User: The target is a bacterial RecX family transcriptional regulator, possibly just one domain of it.

Target sequence: MAPAWSPLSWSLFFRTLSFGYMIDPHLHERLLRKIQIRERFESELRKEFGDEPGLDESLSRLKSQGFLDDRRAAEAFVRAKGPASRTYLETLLVEKGVDASEILADHDDMASARAIVEKRKNDPPARVARYLASRGFEADVIESVIAFPNTE

Starting minibinder: DDDEDEAFDKLEDELERQYEEGLKENAGKDGNPFVLSDEQLERIYEAVMENFEASWAENEDEDEDFKEDIEDFMADLFAQMMRKNERLREFLAQ

Structure prediction before any mutation:
Amino acid sequence: MAPAWSPLSWSLFFRTLSFGYMIDPHLHERLLRKIQIRERFESELRKEFGDEPGLDESLSRLKSQGFLDDRRAAEAFVRAKGPASRTYLETLLVEKGVDASEILADHDDMASARAIVEKRKNDPPARVARYLASRGFEADVIESVIAFPNTE
Amino acid sequence: DDDEDEAFDKLEDELERQYEEGLKENAGKDGNPFVLSDEQLERIYEAVMENFEASWAENEDEDEDFKEDIEDFMADLFAQMMRKNERLREFLAQ
């Protein structure tokens, strides 16, 4: 048995103590797997892994390494949602803990609503209107895009 | 709207499952256990989309606009996975 006092024993002790401040590799790998599939919000990962020891350190490391980025996640989220009102998208992003101001700076509700109407031009107008409402568009926008469809 | 999210979630979950299986296969063959090759990822995407197309063909009354939305979503998701594969390879090379 190695003596309690030796240069090698102290080296192992300091290595172990140093390791105690390091990232939990199992947790880190699980987080990387989630991020590998798609962009993730920090809030999303905190909700899933919230009681794991070392989560704060892992999330901080992932952000510094560029694997986790709420702005990038928000951009991907907006692309995936498709056409919707600015207010609808802002509400969803606030729920994710993200300020939507810059990402949605050029958002145009009328253009988005018209894109929906054009894509669904074979649907009855009442169905399209209900869909637009579910995507957060104001009544005046809905009435405008339904009342003045392309006559071609 | 919640029905659209469920369909997207199912396909995303299938990609995740296939990714995990690919990593297990790599580990069993002394391949890279942390990241798939670009070729592996392309094959997984193609397999998931072939399965989706077959299922869609069996359901002749499905909304073609919704099919296009799914295809666009999956193409974007695949592009994200390819970029993240490259990012992870860069990290592991350091």

What is the site like?

Reply: It is mostly helical and rich in positive charge, including target R33, K34, R38, R79 and K119, with nonpolar patches at I37 and F67. All structures and binding outcomes here are predictions from modeling, not measurements.

User: Binder D76 forms a salt bridge with target R79, and binder N85 hydrogen-bonds to target Q36. Is D76Y+N85E a gain, a loss or neutral?

Reply: A large predicted loss, with no reliable pose. A bulky ring at 76 or a new charge at 85 may fit poorly.

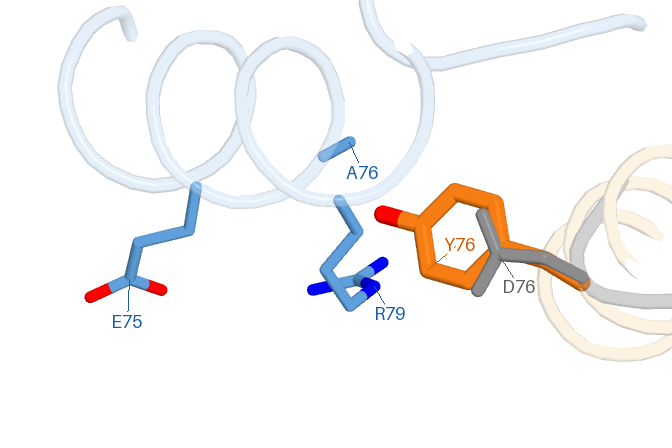
D76Y near target E75, A76 and R79, with the old side chain gray, the new one orange and target residues blue. Dashes in these pictures mark polar contacts in a single prediction; the discussion ignores those that don't recur across predictions.

User: What is the binding outcome of D76N+M81F? Besides D76's salt bridge, this involves M81, which rests on target I37.

Reply: No meaningful shift is predicted. The binder repositions, with N76 against target A80 and F81 still on I37. Contacts with target K119 go while others form at R33, perhaps balancing out. The D76 salt bridge therefore looks dispensable.

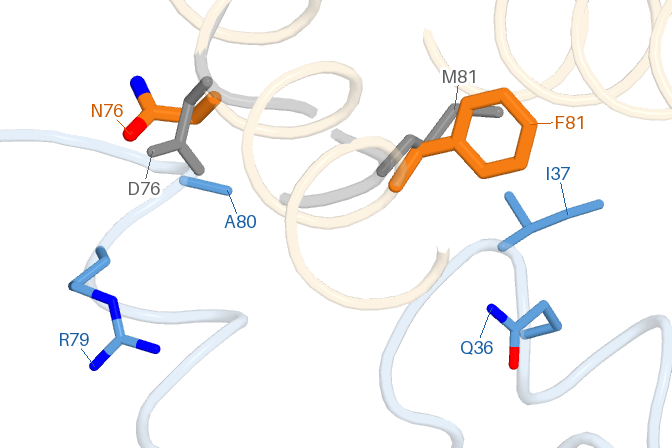
D76N+M81F with target Q36, I37, R79 and A80.

User: Binder E12 pairs with target R38 and R40, while Q80 touches R38 and hydrogen-bonds to the E39 backbone. Is E12K+Q80H likely to be stickier?

Reply: No, it is predicted to be far less sticky, and no dependable pose emerges. Lysine facing two arginines probably repels them, though Q80H may contribute.

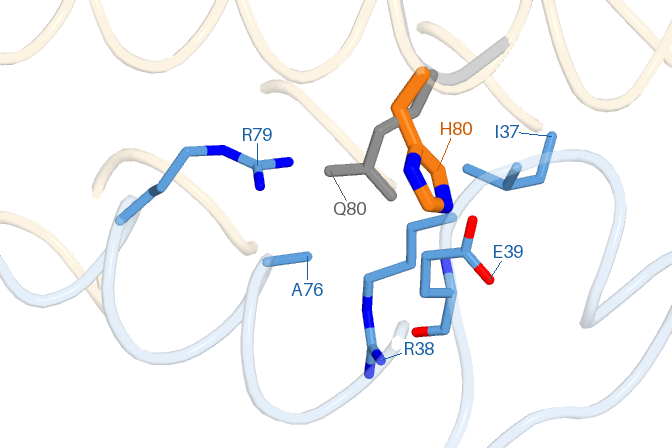
Q80H beside target I37, R38 and E39.

User: How does D5S+E12R+L77F change affinity? D5 pairs with target K81, E12 with those arginines, and L77 leans on target R38.

Reply: It lowers predicted affinity sharply, leaving the placement uncertain. Both variants with a positive residue at 12 fare badly, which suggests repulsion, although neither isolates it.

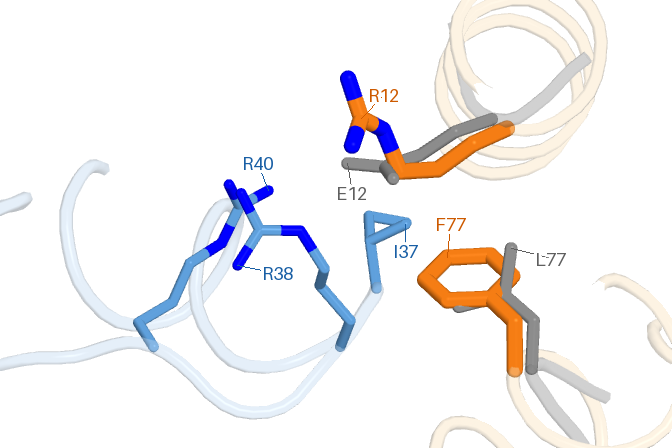
E12R and L77F near target I37, R38 and R40.

User: The backbone of binder F34 hydrogen-bonds to target R33, and L88 sits against target L32, Q36 and F67. How would you label F34H+L88A?

Reply: A predicted loss. In a shifted pose, H34 hydrogen-bonds to target S11 and E29, and A88 meets target W10 and F13. These contacts apparently fail to make up for losing two large hydrophobic side chains.

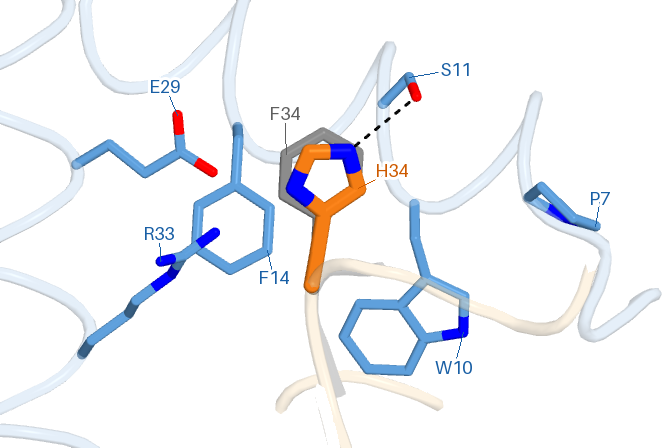
F34H among target W10, S11, F14, E29 and R33.

User: Neither binder D2 nor N32 touches the target consistently. What comes of D2R+N32V?

Reply: A predicted improvement, making this the current lead. Neither new residue holds a steady contact, so the cause is unclear. Elsewhere, binder E20 gains a salt bridge to target R33 and binder P33 meets target S9 and L12, while L23 and N85 lose contacts.

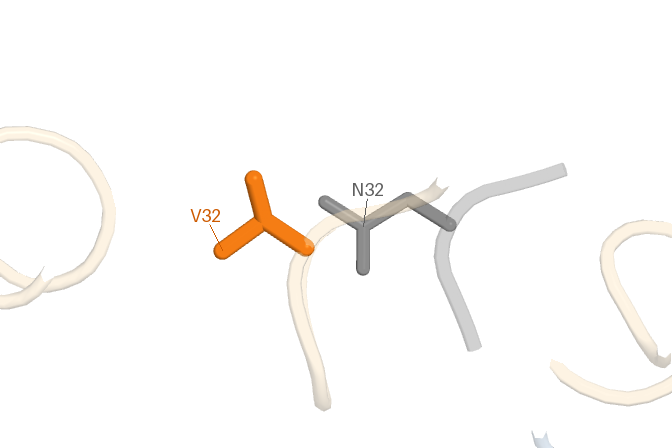
N32V, with no target residue close enough to draw.

User: Binder L23 grazes target R33, and G28 grazes target A4, W5 and S6. K84 lies along target I35 to E39, bonding to backbone and pairing with E39. Would L23V+G28E+K84R be stickier?

Reply: Yes, stickier by prediction, and it becomes the current lead. R84 keeps the E39 salt bridge and hydrogen-bonds to the backbone of target I35, Q36 and I37. Arginine's broad, donor-rich tip plausibly suits those carbonyls. V23 still only grazes R33 and E28 has no steady partner, but the credit cannot be separated.

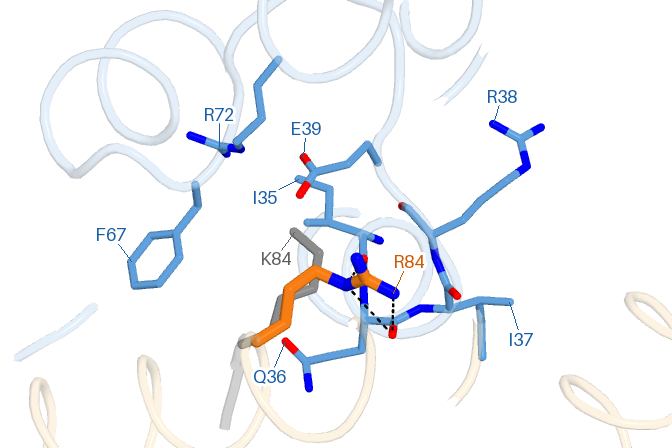
K84R alongside target I35, Q36, I37, R38 and E39.

User: What does L77K+R84K+F91G do to affinity? L77 is the target R38 contact, R84 makes those backbone bonds, and F91 touches target T16, L17, Q65 and F67.

Reply: Predicted affinity falls steeply, without a credible pose. Earlier designs dock with lysine at 84, so I suspect the positive charge beside R38 or the loss of F91's ring.

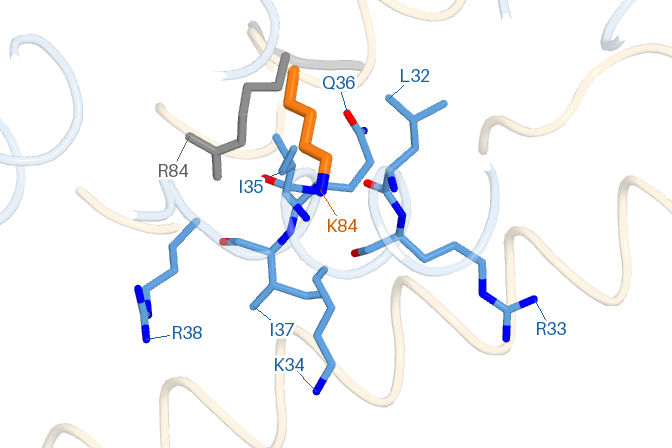
R84K near target I35, Q36, I37 and R38.

User: Binder V32 now rests on target W5, L12 and F13, R84 holds its network, and R87 touches target F67 near R72. Gain, loss or neutral for V32I+R84G+R87H?

Reply: A heavy predicted loss, with no trustworthy pose. R84G is the likeliest cause, since glycine has no side chain to make those bonds and can weaken a helix.

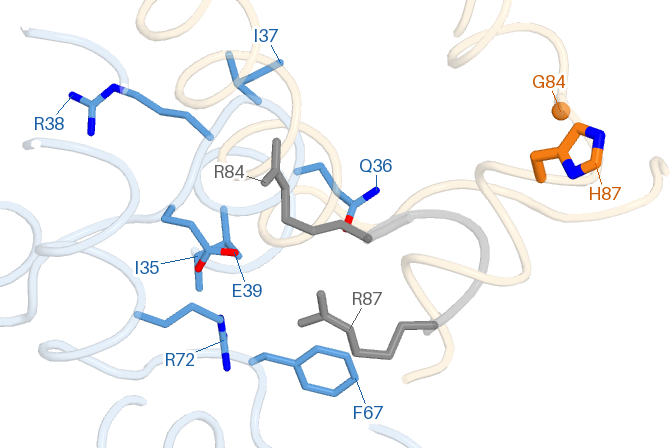
R84G and R87H near target Q36, E39, F67 and R72.

User: And the outcome of R2A+A27G+F91L? Binder R2 has no steady partner, A27 brushes target A4 and W5, and F91 covers the patch around target F67.

Reply: Essentially no predicted shift. A2 and G27 contribute little contact, and L91 still reaches target L17, Q65 and F67. A sizeable hydrophobic side chain seems sufficient there.

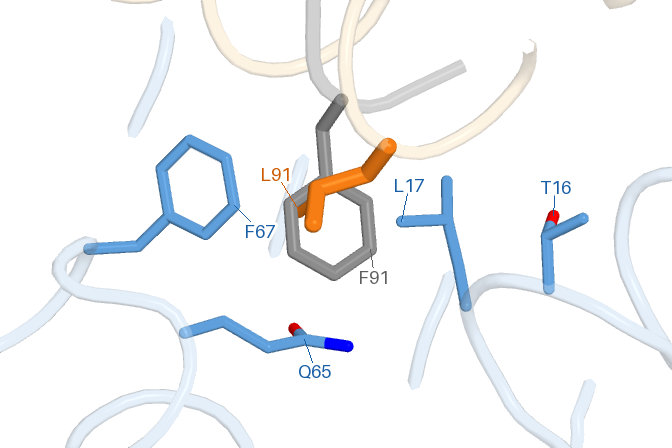
F91L against target T16, L17, Q65 and F67.

User: Binder D30 only skims target S9, and A54 has no lasting contact. Is D30G+A54E stickier?

Reply: No, it is predicted to be about the same. G30 skims target S6 and S9, and E54 finds no partner, so both positions look peripheral. Binder E4 loses its contact with target Y131 at no evident cost.

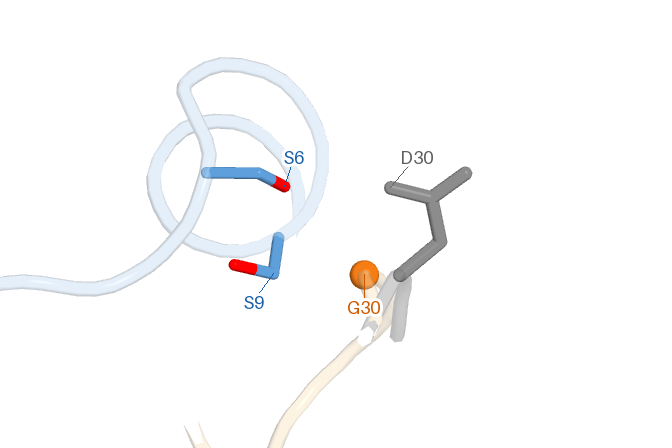
D30G near target S6 and S9.

User: Binder F34 nestles among target W5, F13, E29, L32 and R33, and D63 pairs with target R120 near D123. How does F34L+D63S affect affinity?

Reply: It greatly lowers predicted affinity. The pose moves, L34 touches only target W10 and E29, and S63 has no steady contact. With the histidine variant, this hints that 34 prefers phenylalanine, though losing the salt bridge may matter too.

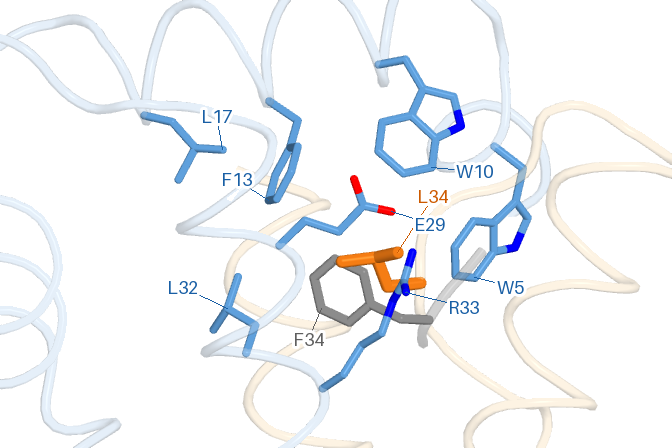
F34L with target W5, W10, F13, E29, L32 and R33.

User: Binder A27 lightly touches target A4 and W5, while D65 lies against target K119 and R120, close to D123. Which label fits A27R+D65A?

Reply: A predicted gain, and this becomes the current lead. R27 forms a salt bridge with target E29, despite having R33 nearby. A65 stays against R120 and no longer puts a negative charge by D123. Either could help, as could the closer packing of binder E20 and V23 on R33.

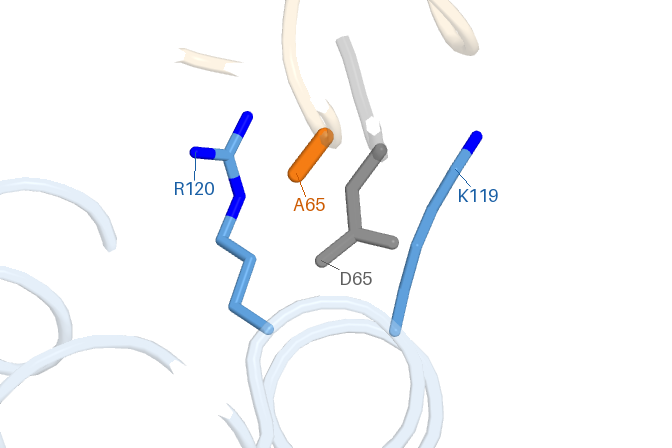
D65A beside target K119 and R120.

User: Binder F73 sits on target A80, and L92 has no regular contact. What happens with F73H+L92G?

Reply: Predicted binding declines. H73 touches target A80 and K81 and hydrogen-bonds to the A80 backbone, while G92 just brushes target W5 and F13. The new bond may not repay the lost hydrophobic packing, or glycine may loosen the helix end.

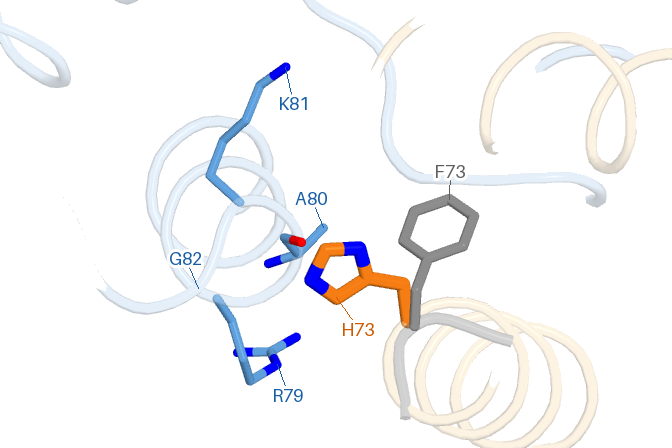
F73H near target R79, A80 and K81.

User: Is M81K+L92Y likely to be stickier? M81 rests on target I37, and L92 has no steady partner.

Reply: No, much less sticky by prediction. K81 hydrogen-bonds to the target Q36 backbone, and Y92 bonds to target H28 and touches L32. However, packing from 81 onto I37 disappears, as does binder R84's bond to I37. Since the phenylalanine variant holds up, 81 probably needs to be nonpolar, though Y92 may share the blame.

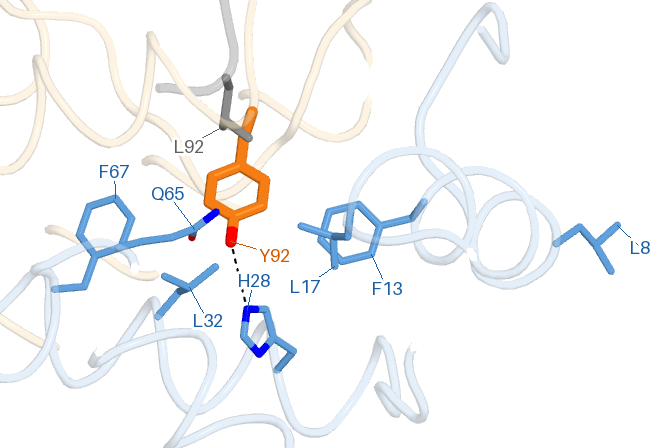
L92Y among target H28, L32 and F67.

User: Which design is best overall?

Reply: The current lead, carrying D2R+L23V+A27R+G28E+N32V+D65A+K84R. It has a confidently modeled interface and is predicted to bind far better than the start.

Its sequence: DRDEDEAFDKLEDELERQYEEGVKENREKDGVPFVLSDEQLERIYEAVMENFEASWAENEDEDEAFKEDIEDFMADLFAQMMRRNERLREFLAQ

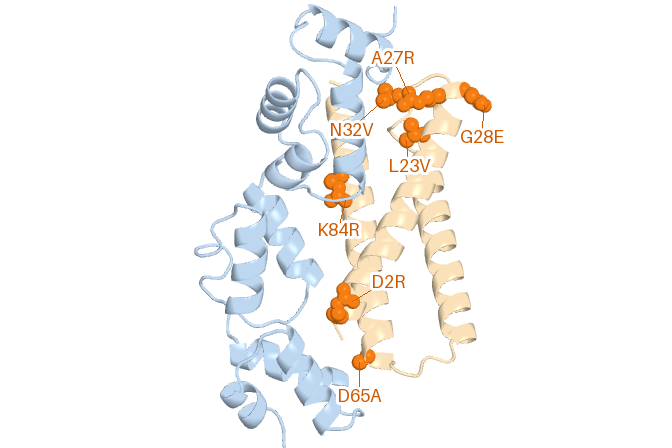
The whole final complex, with the target pale blue, the binder pale orange and side chains that differ from the start as orange spheres.

User: So what does this target want from a binder?

Reply: With the caveat that every change comes in combination, the predictions favor arginine at binder 84, bonding to the target I35 to I37 backbone and pairing with E39. They favor hydrophobic packing from binder Y19 and position 81 on target I37, F34 by target L32 and R33, F73 on target A80, and L88 with phenylalanine or leucine at 91 on target F67.

Charges are best matched locally. Binder E12, E16, E20, D63 and D69 meet target R38, K34, R33, R120 and K119 respectively, while the lead has arginine at 27 facing target E29 and an uncharged residue at 65 near target D123.

The predictions disfavor positive charge at binder 12, 77 or 81, glycine at 84 or 91, and trading hydrophobic packing for an extra hydrogen bond.